# Reshaping a minibinder for an archaeal dephospho-CoA kinase

The target is a GTP-dependent dephospho-CoA kinase from Euryarchaeota, or possibly one domain of it: MMLRLTEETRDLFKKHIGRVIKGEIPYPYIEFKKSYKNEFIISVGDVVTKNLIRVGIKPDLIVIDGKSMRTKKEEFETEGYEEIRIKNPPGTITDELWEAMKRMKQKQKIFIEGEEDLASLPAILFAPPGALIIYGIPGEGIEIIEANENNKKIVRESIEKMEVKK

The starting design is a minibinder of 69 residues: QRYTFSELNRILDRLKQRFNSLKDQLEAIRASGDGSAAARRRERELERQAERVAPAIKRTKVEIWELAQ

Every structure and binding change described here comes from computation, with nothing measured in the lab.

Two binder helices meet the target. On helix 1, K16 pairs with target D95, F19 rests against target M1, V164 and K165, and D24 pairs with target K166. On helix 2, K58 hydrogen-bonds to the backbone of target E160 and M162, while K61 meets target D95 and W98. Farther along, W65 sits against target L125, F126 and K152, and E66 pairs with target R156.

Each mutant is built on the reference, the best design so far, and compared with it. All replacements are in the binder.

## D24->E

The mutant carrying D24->E is predicted to be a far looser binder than the starting design. D24 on helix 1 forms a salt bridge with target K166, whereas the mutant has no reliable placement on the target. Glutamate keeps the charge and adds a methylene group, so reach may matter here.

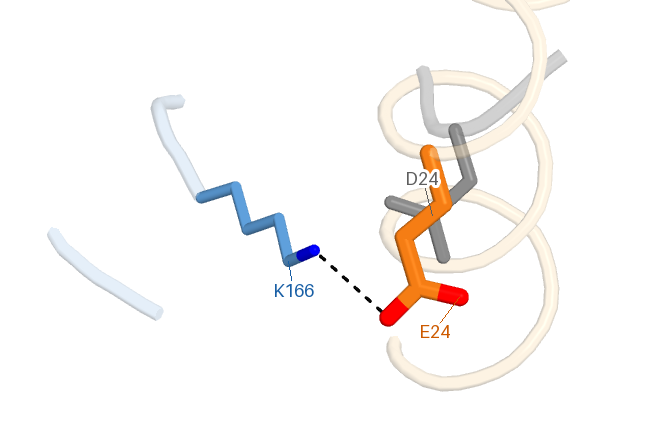
D24->E beside target K166, with the old side chain in gray, the new one in orange and the target in blue. Throughout, dashed lines are the polar contacts of just the one model drawn; some don't hold up in repeat predictions, and the text doesn't count them.

## E66->L

Once E66->L is made, the binder is expected to grip more loosely than the reference. Leucine cannot form the salt bridge that joins this helix 2 position to target R156. That loss is a plausible cause, though the mutant's binding mode is too uncertain to inspect.

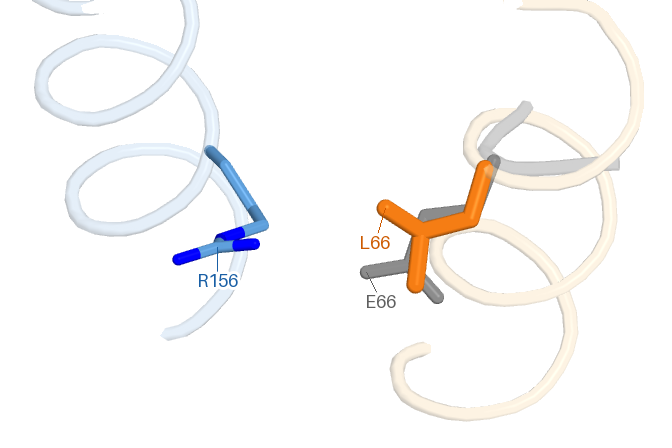
E66->L beside target R156.

## A68->I

With the reference as the baseline, A68->I sharply lowers predicted affinity. A68, near the end of helix 2, has no lasting contact with the target, and the isoleucine version yields no trustworthy complex. Isoleucine branches right beside the backbone, which may suit the helix or the local space poorly.

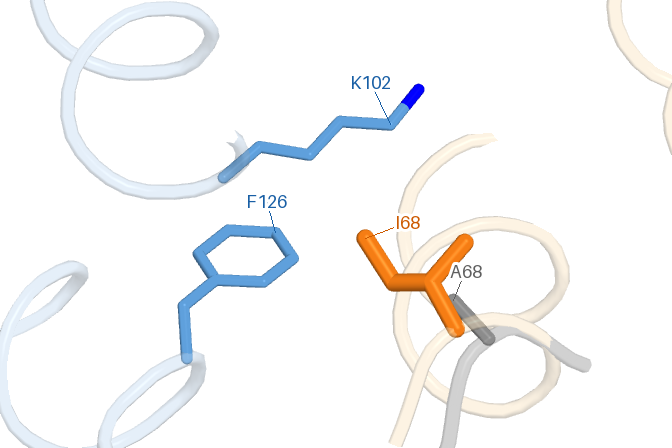
A68->I overlaid on the reference pose, near target K102 and F126.

## F5->L/N9->E/E45->D

The combination F5->L/N9->E/E45->D gives a tighter predicted binder and becomes the reference. On helix 1, N9 only grazes target K102, but E9 forms a salt bridge with it, despite the like charge of target E99 nearby. L5 loses F5's faint contact with that lysine, and position 45 on helix 2 has no steady partner before or after. The new charge pair is the likeliest explanation, but no mutant isolates it.

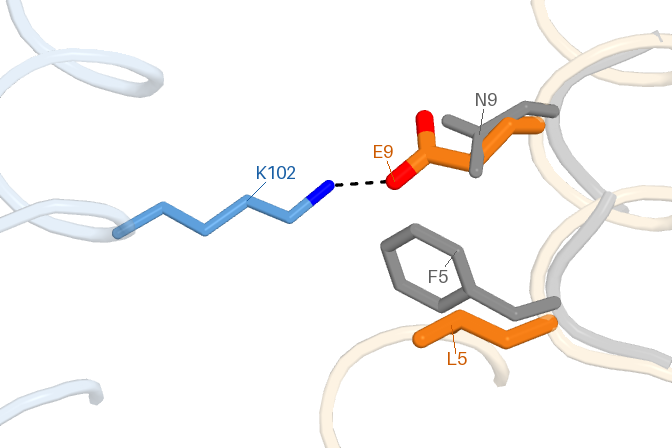
N9->E and F5->L beside target K102.

## F19->M/E66->K

With F19->M/E66->K in place, the modelled grip is far looser than the reference's, and no dependable pose emerges. Flexible methionine replaces the ring that lies against target M1, V164 and K165, while lysine puts a positive charge where E66 pairs with target R156. Either could be costly.

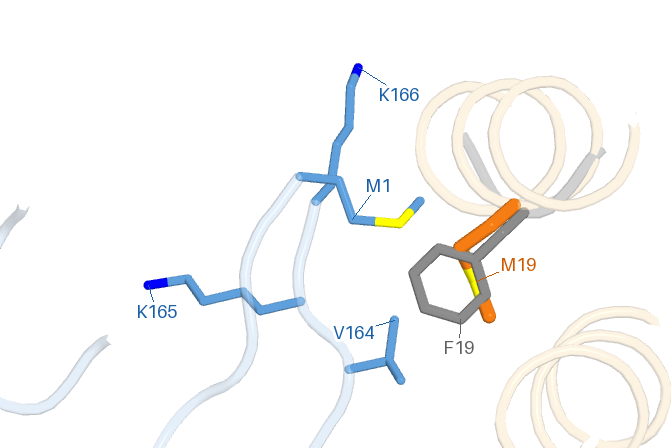
F19->M overlaid on the reference pose, with target M1, V164, K165 and K166.

## D24->K/A54->K/I64->M

Relative to the reference, D24->K/A54->K/I64->M greatly reduces computed affinity. The mutant cannot be placed with confidence, so the old contacts are the only clues. K24 reverses the charge facing target K166, and K54 may crowd the spot where a small helix 2 alanine meets target V164. I64 only brushes target K102, leaving its role unclear.

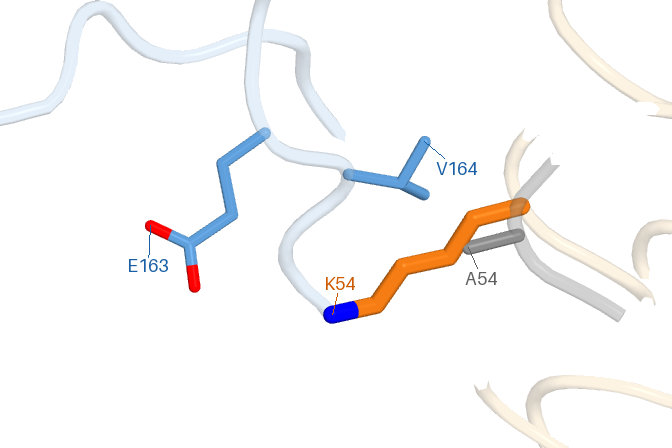
A54->K beside target E163 and V164.

## A68->L

Here the replacement is A68->L, and the result is a tighter predicted binder, carried forward as the reference. Leucine reaches target K102, whose long hydrocarbon stem can support nonpolar packing that alanine misses. Isoleucine is the same size yet fares badly, which suggests that branching and helix preference matter, although it is tested on an earlier reference.

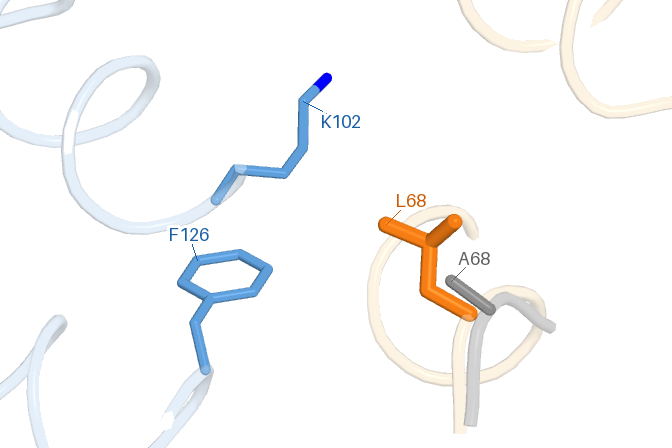
A68->L near target K102 and F126.

## E9->D/L68->F

After E9->D/L68->F, the binder is expected to hold the target far more loosely than the reference does. D9 still forms a salt bridge with target K102, and F68 still leans on that lysine, so the contacts do not explain the drop. A shorter acid or a rigid ring may make the same interaction with poorer geometry.

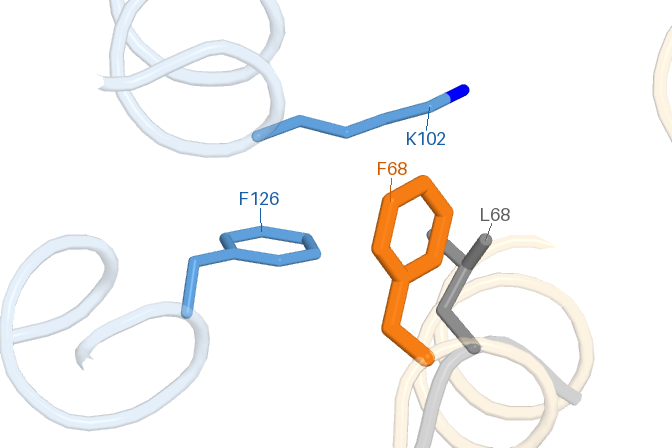
L68->F near target K102 and F126.

## V62->W

Against the reference, V62->W cuts predicted affinity steeply. V62 on helix 2 nestles against target R156 and E160, and with tryptophan there the complex no longer settles into a credible arrangement. The double ring may be more than this space can accommodate.

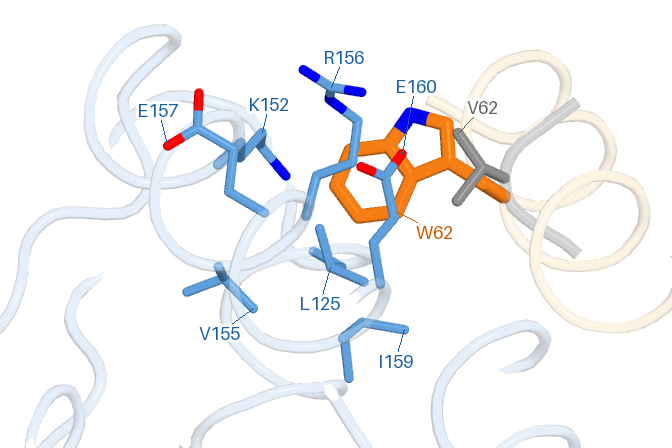
V62->W overlaid on the reference pose, among target residues including L125, R156, I159 and E160.

## K23->A/V62->R

The pair K23->A/V62->R produces a far looser predicted binder than the reference. A23 on helix 1 keeps the contact with target K166. R62 still touches target R156, but brings a like charge close to it and gives up the packing against target E160. The binder shifts, moving K58 off target L3 and E9 away from target E99. Repulsion at position 62 is a reasonable suspect, though trimming K23 may contribute.

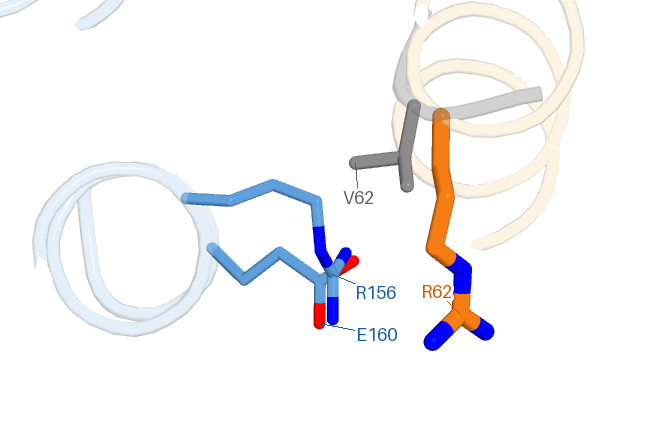
V62->R beside target R156 and E160.

## N20->Q/K61->Y/W65->D

Once N20->Q/K61->Y/W65->D is introduced, the computed grip is far weaker than the reference's, with no well-defined pose. Y61 cannot replace lysine's salt bridge to target D95. D65 puts a small acid where a broad ring covers target L125, F126, K152 and R156, probably a poor match for that partly nonpolar surface. Q20 also lengthens the helix 1 side chain beside target K166, and the effects cannot be separated.

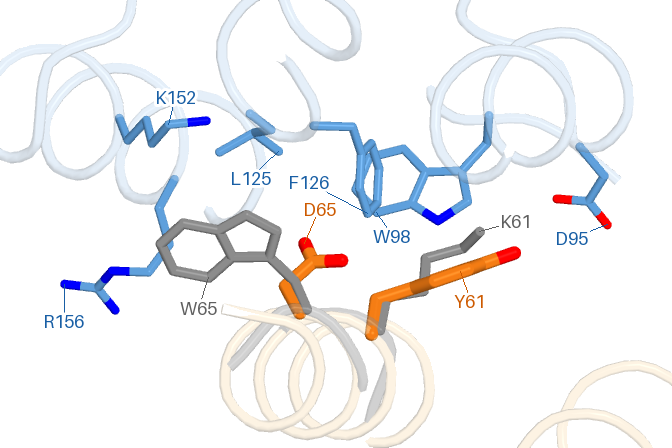
W65->D and K61->Y overlaid on the reference pose, with target D95, W98, L125, F126, K152 and R156.

## A37->S

With the reference as the baseline, A37->S leaves predicted affinity about where it is. Neither alanine nor serine engages the target from this part of helix 2, which fits the neutral result. The reference keeps A37.

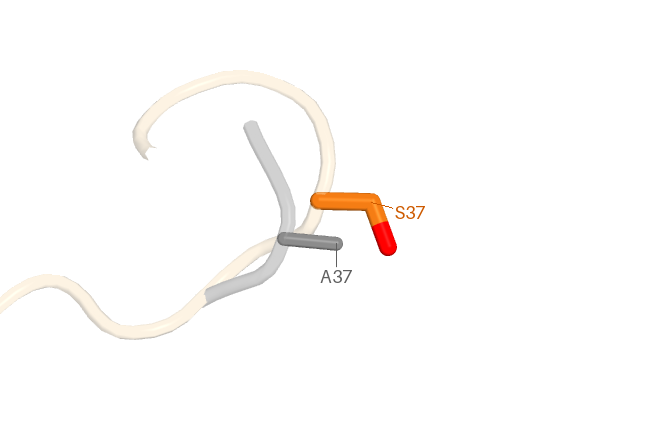
A37->S, with no target residue near enough to draw.

## N20->I/V62->L

The mutant with N20->I/V62->L is predicted to bind more tightly and takes over as the reference. I20 keeps the contact with target K166 and adds target M1. L62 retains target R156 and E160 and also reaches target I159. Elsewhere, binder E27 gains a salt bridge to target K166.

Both replacements extend onto nonpolar target side chains, so better hydrophobic packing is a plausible reason. How the credit divides between them is unknown.

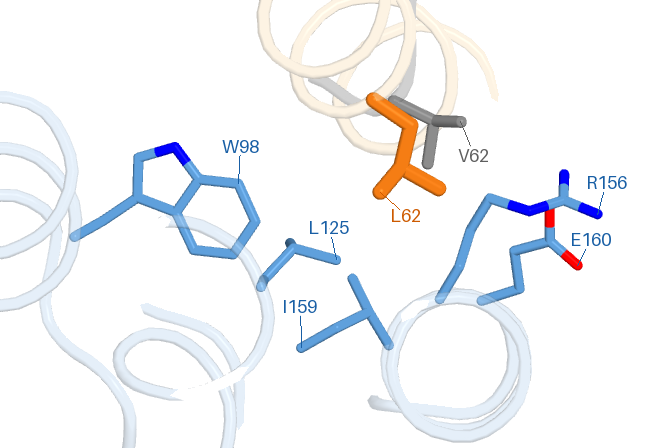
V62->L among target W98, L125, R156, I159 and E160.

## A54->M/K61->W/W65->A

With A54->M/K61->W/W65->A made, the binder is expected to grip far more loosely than the reference. M54 stays against target V164. W61 keeps target W98 and adds target M1 and L3, but loses the salt bridge to target D95. A65 touches only target F126, giving up the wider packing and the hydrogen bond to target L125's backbone. Binder Q69 picks up that backbone bond and a contact with target K152, apparently without making up for the losses.

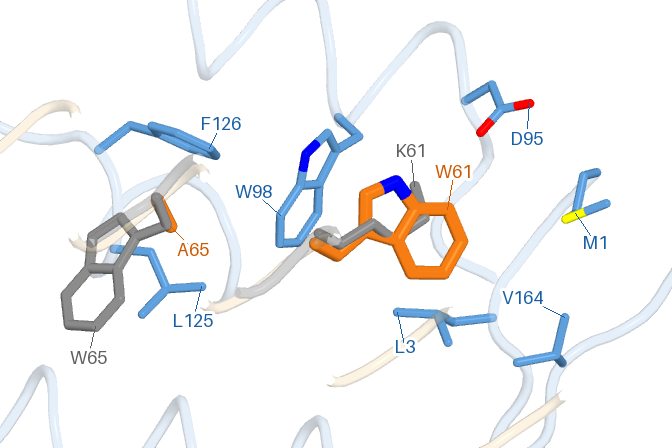
W65->A and K61->W with target M1, L3, D95, W98, L125, F126 and V164.

## K16->I/K58->V/Q69->Y

Compared with the reference, K16->I/K58->V/Q69->Y lowers modelled affinity by a wide margin. I16 still meets target M1 but cannot pair with target D95. V58 lies against target I159 and E160, losing lysine's contacts with target L3 and V164 and its hydrogen bonds to the backbone of target E160 and M162.

At the binder's tip, Y69 exchanges glancing contacts with target L125 and K152 for packing and a backbone hydrogen bond at target F126. The lost lysine interactions probably outweigh anything gained there.

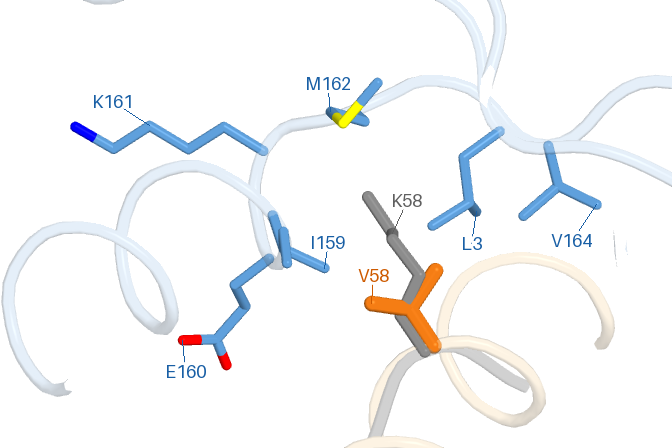
K58->V among target L3, I159, E160, K161, M162 and V164.

## K16->N/K58->T/E66->D

The set K16->N/K58->T/E66->D gives a looser predicted binder than the reference. N16 keeps target M1 without the bridge to target D95, and T58 meets target I159 and E160 without lysine's backbone hydrogen bonds. D66 forms a salt bridge with target R156, which E66 only skims in this reference, and binder I57 gains contact with target V164. These additions may help explain why the drop is smaller than in the previous mutant, which removes the same lysines.

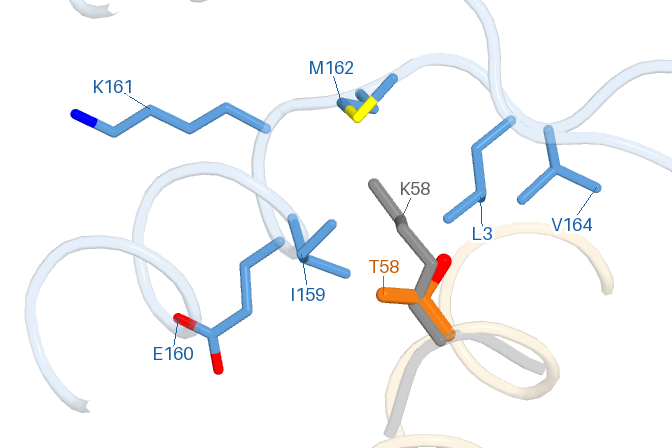
K58->T among target L3, I159, E160, K161, M162 and V164.

## K61->M/L62->F/W65->Y

Once K61->M/L62->F/W65->Y is made, the predicted grip is about as tight as that of the reference, which stays unchanged. M61 keeps target W98 but loses the pairing with target D95. F62 adds target W98 and L125 to leucine's contacts. Y65 preserves the backbone hydrogen bond and the packing on target L125 and F126, while letting go of target K152 and R156. Gains and losses may cancel, and in this combination a single ring fits at position 62.

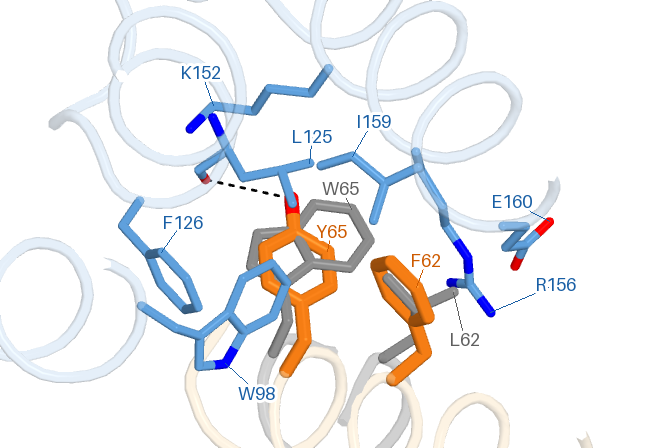
L62->F and W65->Y with target W98, L125, F126, K152, R156, I159 and E160.

## F19->S/L62->P

Set against the reference, F19->S/L62->P greatly lowers computed affinity, and the binder's placement becomes uncertain. Serine removes the ring that spans target M1 and V164 through K166. Proline replaces the leucine lying on target R156, I159 and E160 and, lacking a backbone amide hydrogen, probably distorts helix 2.

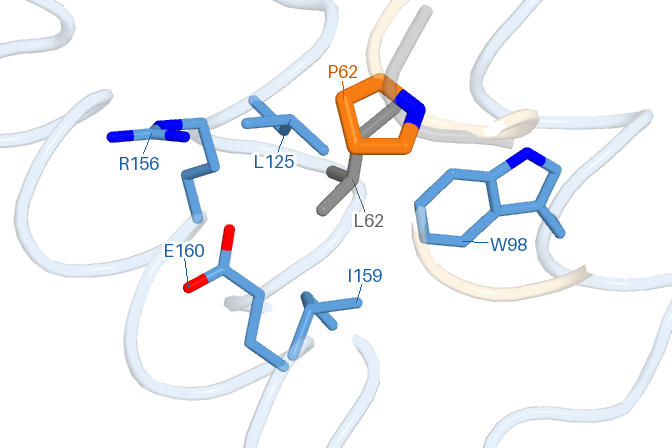
L62->P overlaid on the reference pose, with target W98, L125, R156, I159 and E160.

## The resulting design

The best design overall carries F5->L/N9->E/N20->I/E45->D/V62->L/A68->L. It is predicted to bind far more tightly than the starting design, through a confidently modelled interface.

Its sequence is: QRYTLSELERILDRLKQRFISLKDQLEAIRASGDGSAAARRRERDLERQAERVAPAIKRTKLEIWELLQ

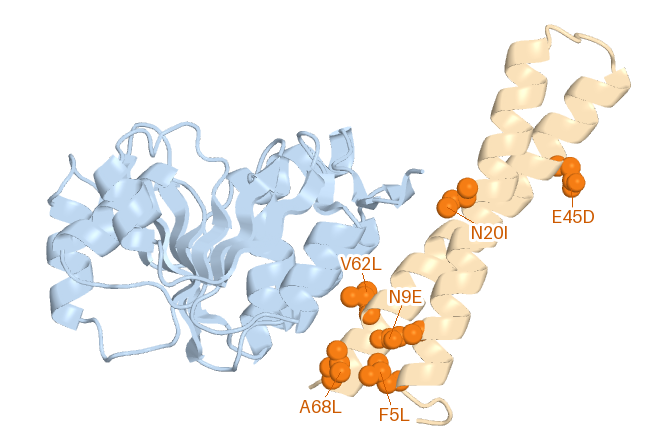
The whole final complex, with the target in pale blue, the binder in pale orange and side chains that differ from the start as orange spheres.

## What this target wants from a binder

On binder helix 1, the predictions favor nonpolar F19 and I20 against target M1 and the target's C-terminal residues, flanked by complementary charges. Binder E9 pairs with target K102, binder K16 with target D95, and binder D24 and E27 with target K166.

On helix 2, they favor a small A54 beside target V164, a long K58 that reaches the target backbone, and leucines at 62 and 68 against target I159 and K102, respectively. Position 65 appears to need an aromatic side chain that covers target L125 and F126 and donates a hydrogen bond. Binder K61 suits target D95 and W98, although M61 does about as well when accompanied by F62 and Y65.

The predictions disfavor glutamate at binder position 24, tryptophan at 62, leucine at 66 and isoleucine at 68. With less certainty, since the evidence comes from combined replacements, they also argue against reversing paired charges, shrinking the rings at 19 or 65, removing K16 and K58 together, and putting arginine or proline at 62.